# Side-chain changes in a minibinder against HolC

Target, the DNA polymerase III chi subunit (HolC) from Alteromonadales: MSQVVFYVFTTEEKSSSVAISAHFAYACRIAAFFYAQNKKVFIYTDSKEDAFAVDEYLWQFDGDSFVPHNLLGEGPKFGTPVEISWQVPLHPRPILINLSQKTPDFAINFQKIIDFVPFPEPQKIAARIRYSTYRKMGLTLSTQTVESNSTVESTNKTED

Starting binder, 64 residues: NIFSEEERKERFKYFMRKMNKAAARLRKKIAETKGKDKKLYAKYTKELEKFLKAKKERIDWYNQ

Computed backbone of the complex, before any changes:
Amino acid sequence: MSQVVFYVFTTEEKSSSVAISAHFAYACRIAAFFYAQNKKVFIYTDSKEDAFAVDEYLWQFDGDSFVPHNLLGEGPKFGTPVEISWQVPLHPRPILINLSQKTPDFAINFQKIIDFVPFPEPQKIAARIRYSTYRKMGLTLSTQTVESNSTVESTNKTED
Amino acid sequence: NIFSEEERKERFKYFMRKMNKAAARLRKKIAETKGKDKKLYAKYTKELEKFLKAKKERIDWYNQ
């Protein structure tokens, strides 16, 4: 049975120097986690621009490791470990990371769906709709609160 | 839907720039850890191998 996990952001984003939103950055961390478990990931975005931003961030994410990734249609026939698109996936994958404001019809085809409740109120409203829609689709739902990116131990030299 | 031919070219140039920059960073880390930290040296060497494999696969795909 497909499982949906919502990561809930309870703190507002800083207004300066942020390359992407907090939940986009967290999504990339989750993608890297599943890649390390040999699970292929599909990251779904609302727009081409959002997909490009995630793609760019994954290049600069954790300078000590590499997460192979590409936009849908740019990579090999069997796909790279992490594909990013604003369009419908072409191949089955176990992990969906939903960065869109929509509930994708194809979500039920994934073993695990990662979704988000961002801090801004309009995005929280959209997330509540997605939560309700996933429940109506019969998916198993859970939530986890995300504290802050500052809880990540940078003094560990990012060896982990 | 899919990229135009011009977009495909620009995305590939972008990919090559990113791959080459990241490879240079990994080679520097390999040099810095050689003979000093066997675990990190092995880690970065393994990451570079994965990196070069991904690079080759993308080049092959682009050229088919």

The site combines a HolC helix bearing Phe52, Asp55, Glu56 and Trp59 with a strand bearing Leu71 and loops bearing Asp64, Phe66 and Glu74. The binder's first helix lies against the target helix and reaches the loops, while its second helix meets target Phe66 and the stretch from Glu74 to Lys77.

All structures and outcomes here are computed, and none comes from an experiment. Each step makes one change to the current lead, the best design so far, and is compared with it.

## 1. N1I

N1I, at the binder's N-terminus, leaves predicted affinity about the same. Neither asparagine nor isoleucine holds a lasting contact with HolC from this loop position, and the starting design remains the current lead.

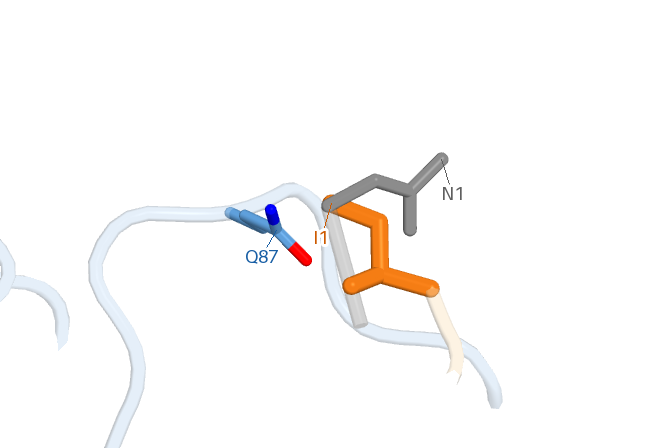
N1I near target Gln87, with the old side chain gray, the new one orange and target residues blue. Throughout, dashed lines are the polar contacts of just the one model drawn; the text follows the consensus of the predictions, so the two can differ.

## 2. R11T

R11T, in the first helix, gives a much poorer predicted binder. Binder Arg11 forms salt bridges with target Asp55 and Glu74 and lies against Phe52 and Leu71. The threonine variant has no reliably modelled placement, plausibly because a short, neutral side chain cannot span the two carboxylates.

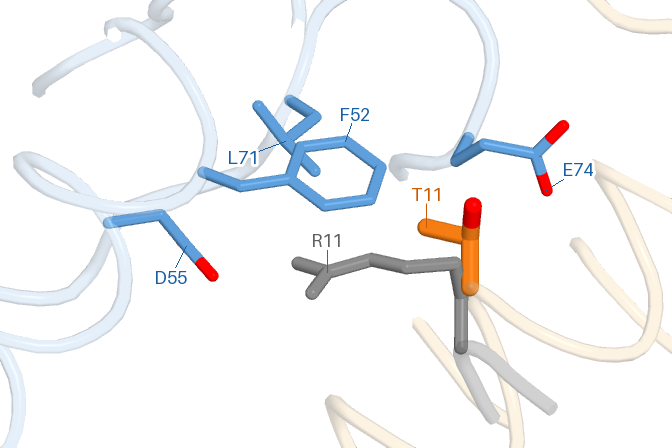
R11T with target Phe52, Asp55, Leu71 and Glu74.

## 3. R11Y

The calculation strongly disfavors R11Y. Tyrosine touches target Leu71 and Glu74 and hydrogen-bonds to Asp55 and the Leu71 backbone, but both of arginine's salt bridges disappear. Although binder Arg8 now pairs with target Glu74, this apparently cannot replace a positive charge at position 11.

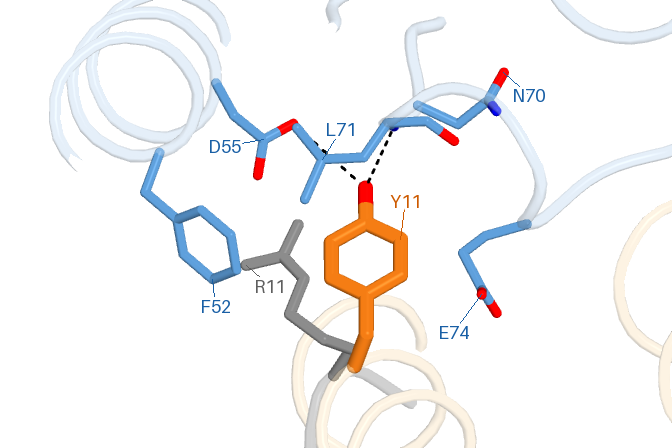
R11Y with target Phe52, Asp55, Asn70, Leu71 and Glu74.

## 4. R11F

With R11F, predicted affinity is much lower. A phenyl ring might suit target Phe52 and Leu71, but it offers neither charge nor hydrogen bonds to the acids that arginine engages. The modelled complex is too uncertain to assign new contacts.

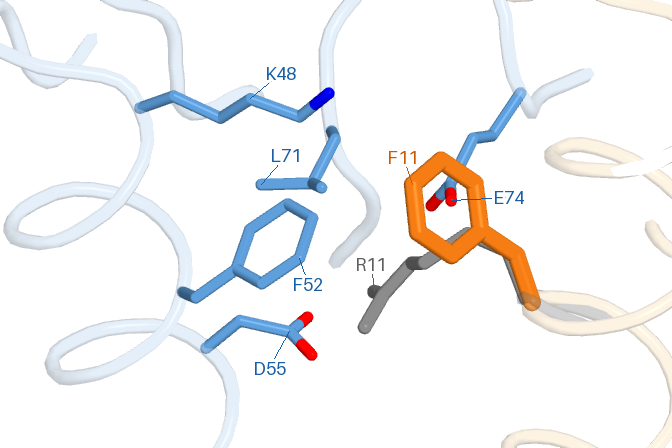
R11F laid onto the earlier design's pose, with target Lys48, Phe52, Asp55, Leu71 and Glu74.

## 5. K29Q

K29Q, late in the first helix, makes little difference to the modelled interaction and is not kept. Lysine's salt bridge with target Asp64 becomes a hydrogen bond from glutamine, suggesting that a neutral polar partner is enough here.

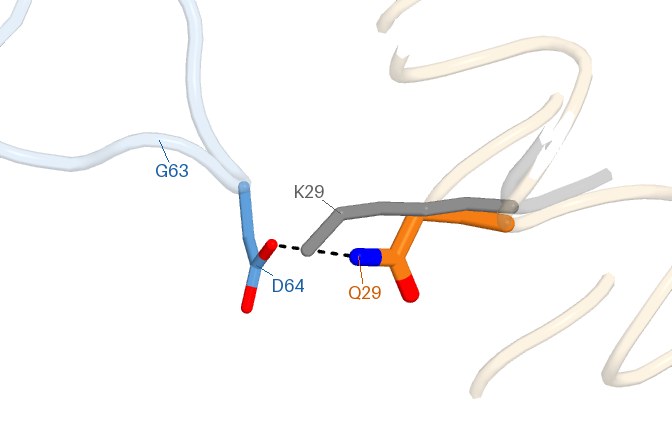
K29Q beside target Gly63 and Asp64.

## 6. Y44H

Y44H, in the second helix, yields a comparable predicted binder, so tyrosine stays. Either ring only grazes target Asp64. Binder Arg25 loses its hydrogen bond to the target Gly63 backbone at no evident cost.

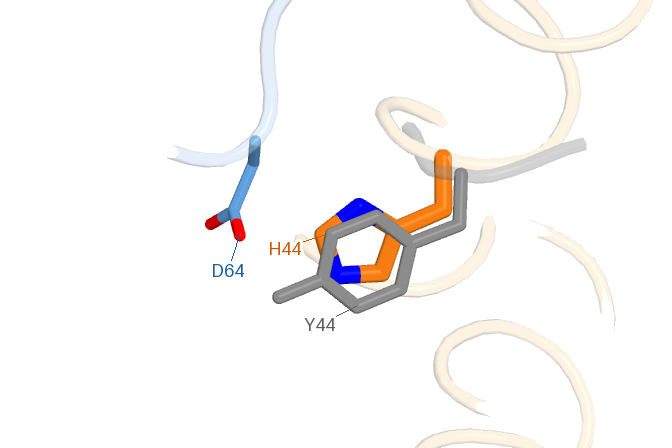
Y44H beside target Asp64.

## 7. F51V

F51V gives a better predicted binder and becomes the current lead. This second-helix position rests against target Phe66 before and after, and binder Lys43 gains a contact with target Asp64. The smaller hydrophobic side chain may let the helix settle more comfortably against that loop.

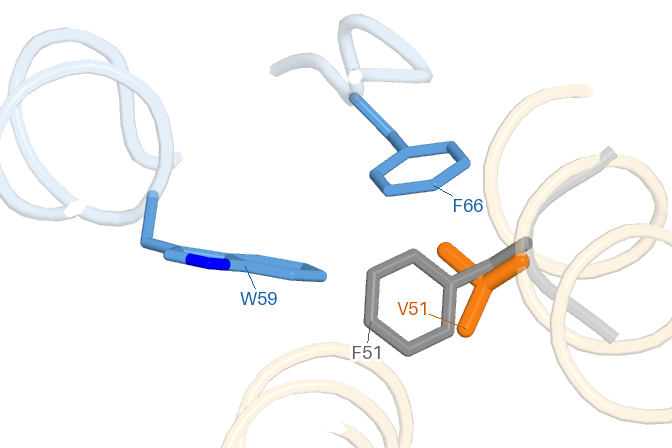
F51V with target Trp59 and Phe66.

## 8. R11W

The modelled interaction gets much weaker with R11W, and no dependable binding arrangement emerges. Tryptophan is large but cannot reproduce arginine's salt bridges to target Asp55 and Glu74. Lost charge is a likely cause, since it is shared with the threonine, tyrosine and phenylalanine variants.

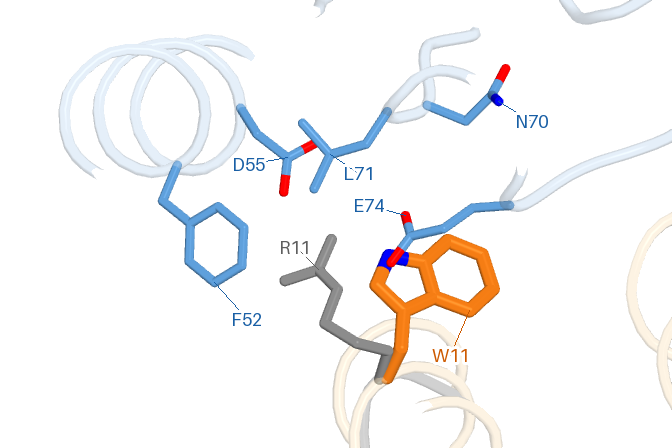
R11W laid onto the earlier design's pose, with target Phe52, Asp55, Asn70, Leu71 and Glu74.

## 9. M19F

Predicted affinity is higher with M19F, which joins F51V in the current lead. Like methionine, this first-helix phenylalanine touches target Trp59 and Phe66. Binder Phe15 gains contacts with target Asn70 and Glu74, while binder Arg58 loses its salt bridge to that glutamate. The benefit could reflect altered packing, but the contacts do not single out a cause.

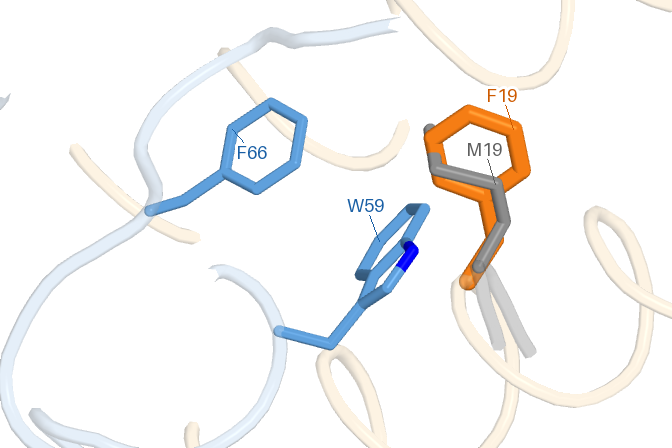
M19F with target Trp59 and Phe66.

## 10. K29R

The calculation is indifferent to K29R, and lysine is retained. Arginine preserves the salt bridge to target Asp64, though not lysine's packing against it. Together with step 5, this suggests that several long polar side chains serve equally well.

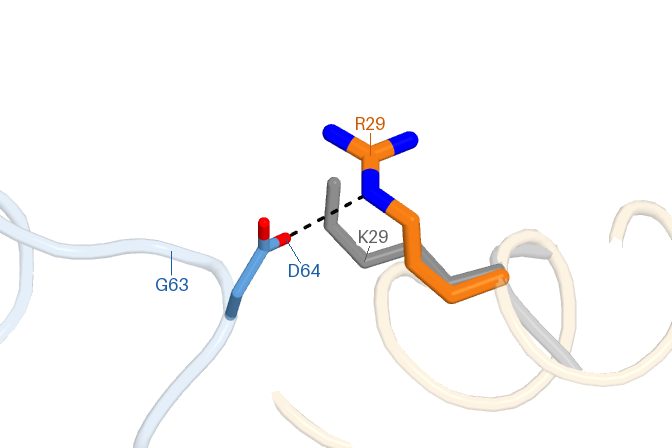
K29R beside target Gly63 and Asp64.

## 11. K50W

K50W, in the second helix, produces a poorer predicted binder. Lysine touches target Phe66, whereas tryptophan also reaches Pro68, Pro76, Phe78 and Thr80 and hydrogen-bonds to the Gly79 backbone. The binder shifts, gaining some contacts but separating its Phe3, Phe15 and Phe19 from target Leu71, Asn70 and Phe66, respectively. Accommodating the bulky ring seems to compromise the fit elsewhere.

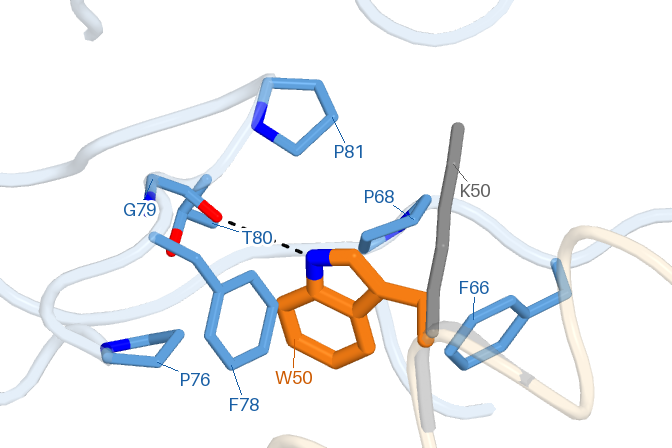
K50W, with the old binder laid onto the new pose, among target Phe66, Pro68, Pro76, Phe78, Gly79 and Thr80.

## 12. L26H

Predicted affinity holds roughly level with L26H, which is not carried forward. This first-helix leucine only skims target Gly63 and Asp64. Histidine brushes the same residues and Ser65, so there is probably little interaction to gain or lose.

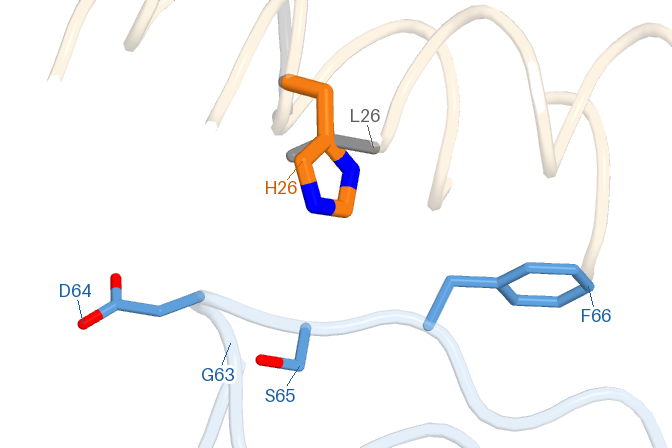
L26H near target Gly63, Asp64, Ser65 and Phe66.

## 13. R58T

R58T, in the second helix, leaves the modelled interaction essentially unchanged, and the current lead stands. Arginine hydrogen-bonds to the target Glu74 backbone, while threonine finds no persistent partner. Contacts rearrange around the binder's N-terminal loop, so the lost bond may be either minor or compensated.

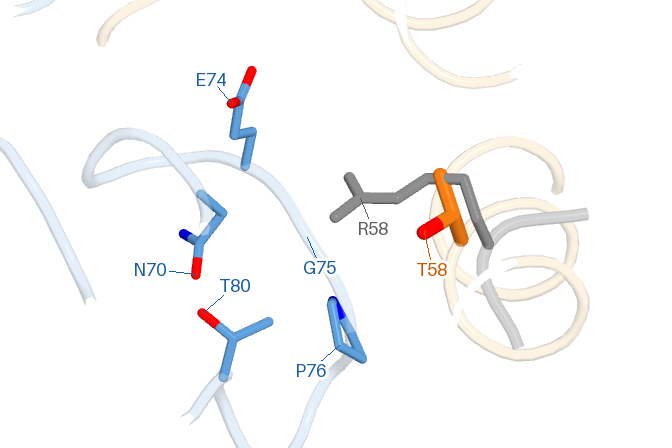
R58T with target Asn70, Glu74, Gly75, Pro76 and Thr80.

## 14. F3V

F3V is disfavored by the calculation. From the binder's N-terminal loop, Phe3 nestles against target Phe52, Leu71 and Glu74, and valine maintains none of these contacts. It is still hydrophobic, but apparently too short to cover the patch.

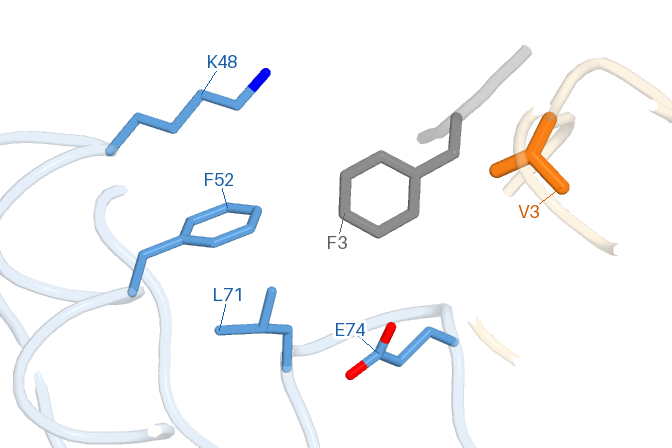
F3V with target Lys48, Phe52, Leu71 and Glu74.

## 15. K18L

Predicted affinity is lower with K18L, in the first helix. Lysine does two jobs here, pairing its charged tip with target Glu56 and laying its chain against Trp59. Leucine keeps only the Trp59 contact, and binder Tyr14 loses its packing on that ring. The missing salt bridge is a likely contributor.

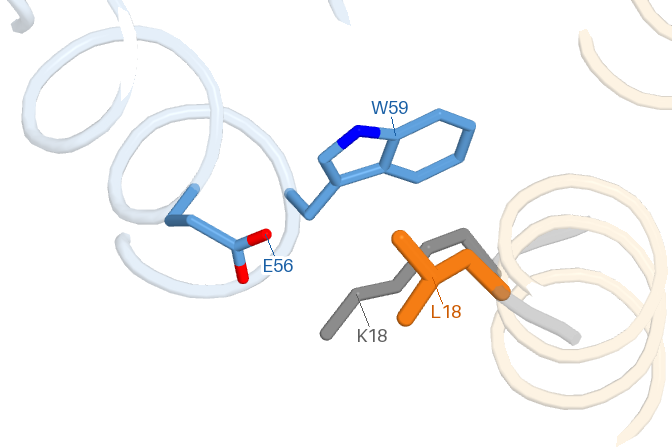
K18L beside target Glu56 and Trp59.

## 16. K18F

K18F makes a much poorer predicted binder. The ring touches target Trp59 and Gln60 but gives up the salt bridge with Glu56. Binder Tyr14 also loses packing with target Trp59, and binder Phe15 with target Asn70 and Glu74. Disturbing these neighbors may add to the cost of removing the charge.

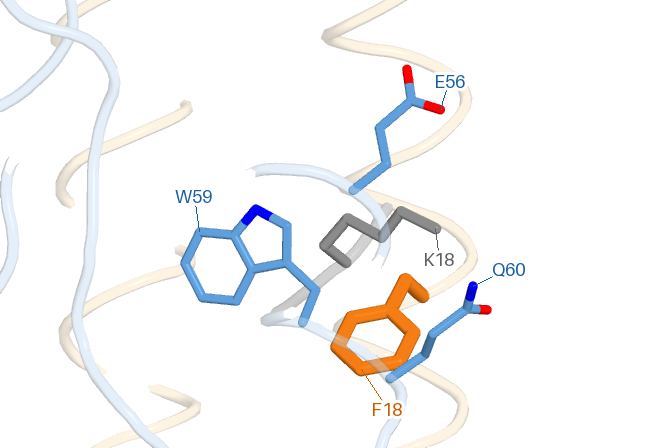
K18F with target Glu56, Trp59 and Gln60.

## 17. K18R

With K18R, predicted affinity is about the same, so lysine stays. Arginine keeps both the salt bridge with target Glu56 and the contact with Trp59. Set beside leucine and phenylalanine, it supports a preference for a positive charge on a long, flexible chain.

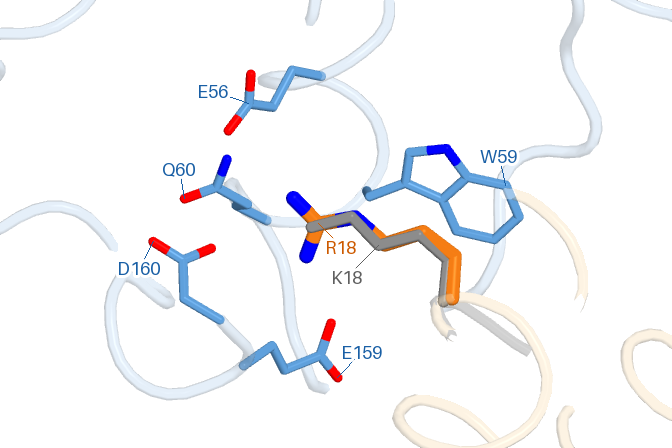
K18R with target Glu56, Trp59, Gln60, Glu159 and Asp160.

## 18. F19A

The modelled interaction gets stronger with F19A, which enters the current lead. Alanine still touches target Trp59 but no longer reaches Phe66. Binder Ile2 and Phe3 gain contacts with target Gln87 and Trp86, respectively, and binder Lys50 hydrogen-bonds to target Tyr35, although binder Phe15 and Tyr44 lose contacts.

A small residue may let the wider interface adjust. Size alone cannot be the explanation, however, because phenylalanine is itself favored over methionine.

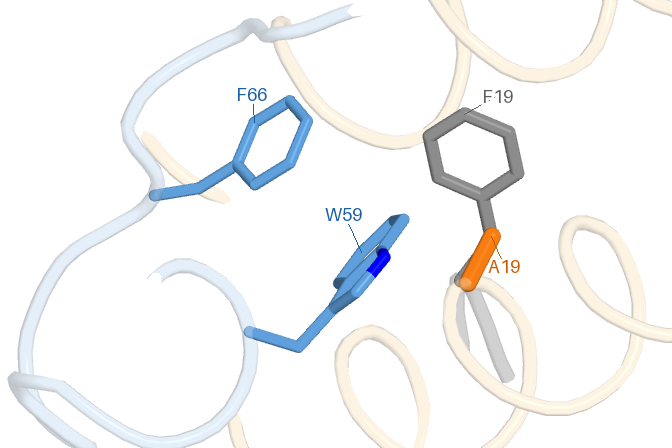
F19A with target Trp59 and Phe66.

## 19. F15R

The calculation disfavors F15R, in the first helix. Phenylalanine rests against target Trp59. Arginine keeps that contact and adds salt bridges to target Asp55 and Glu74, plus hydrogen bonds to Asn70 and the His69 backbone. These contacts do not explain the decline. One possibility is that burying another charge near acids already paired with binder Arg11 costs more than it returns.

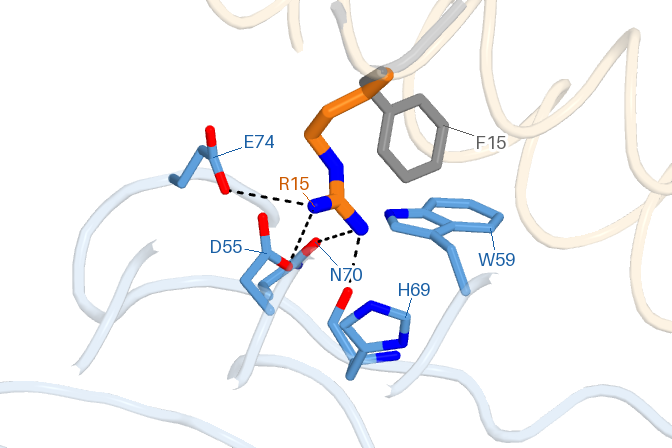
F15R with target Asp55, Trp59, His69, Asn70 and Glu74.

## The final design

The best design overall comes from step 18: NIFSEEERKERFKYFMRKANKAAARLRKKIAETKGKDKKLYAKYTKELEKVLKAKKERIDWYNQ

It differs from the start by F51V and M19A, the latter reached by way of phenylalanine. It is a much better predicted binder than the starting design, and its interface is modelled with confidence.

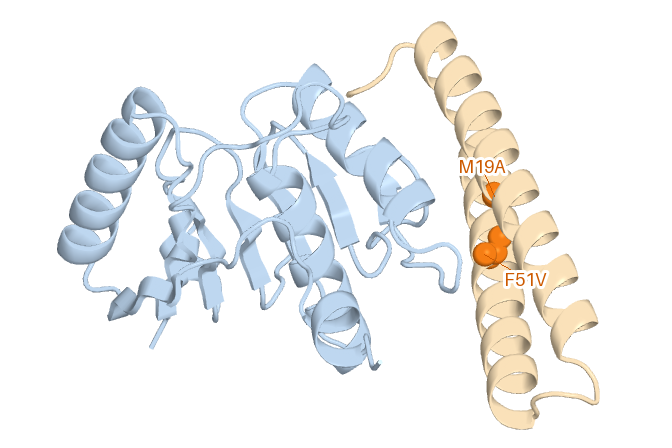
The whole final complex, with HolC pale blue, the binder pale orange and side chains that differ from the start as orange spheres.

## What HolC wants from a binder

The predictions favor well-placed positive charges on the first helix. Binder Arg11, bridging target Asp55 and Glu74, is the most sensitive position tested, and neither threonine nor an aromatic residue replaces it. Binder position 18 takes lysine or arginine, which pair with target Glu56 while lying against Trp59.

They also favor phenylalanine over valine at binder position 3, against target Phe52 and Leu71, and over arginine at position 15, against target Trp59. Near target Trp59 and Phe66, the compact binder residues Ala19 and Val51 fare best of those tried. Binder positions 1, 26, 29, 44 and 58 tolerate the changes tested.

The calculations argue against removing the charge at binder position 11 or 18, shortening Phe3, or placing arginine at 15 or tryptophan at 50. Those last two changes add contacts yet lower predicted affinity, so a side chain is best judged by the fit of the whole interface.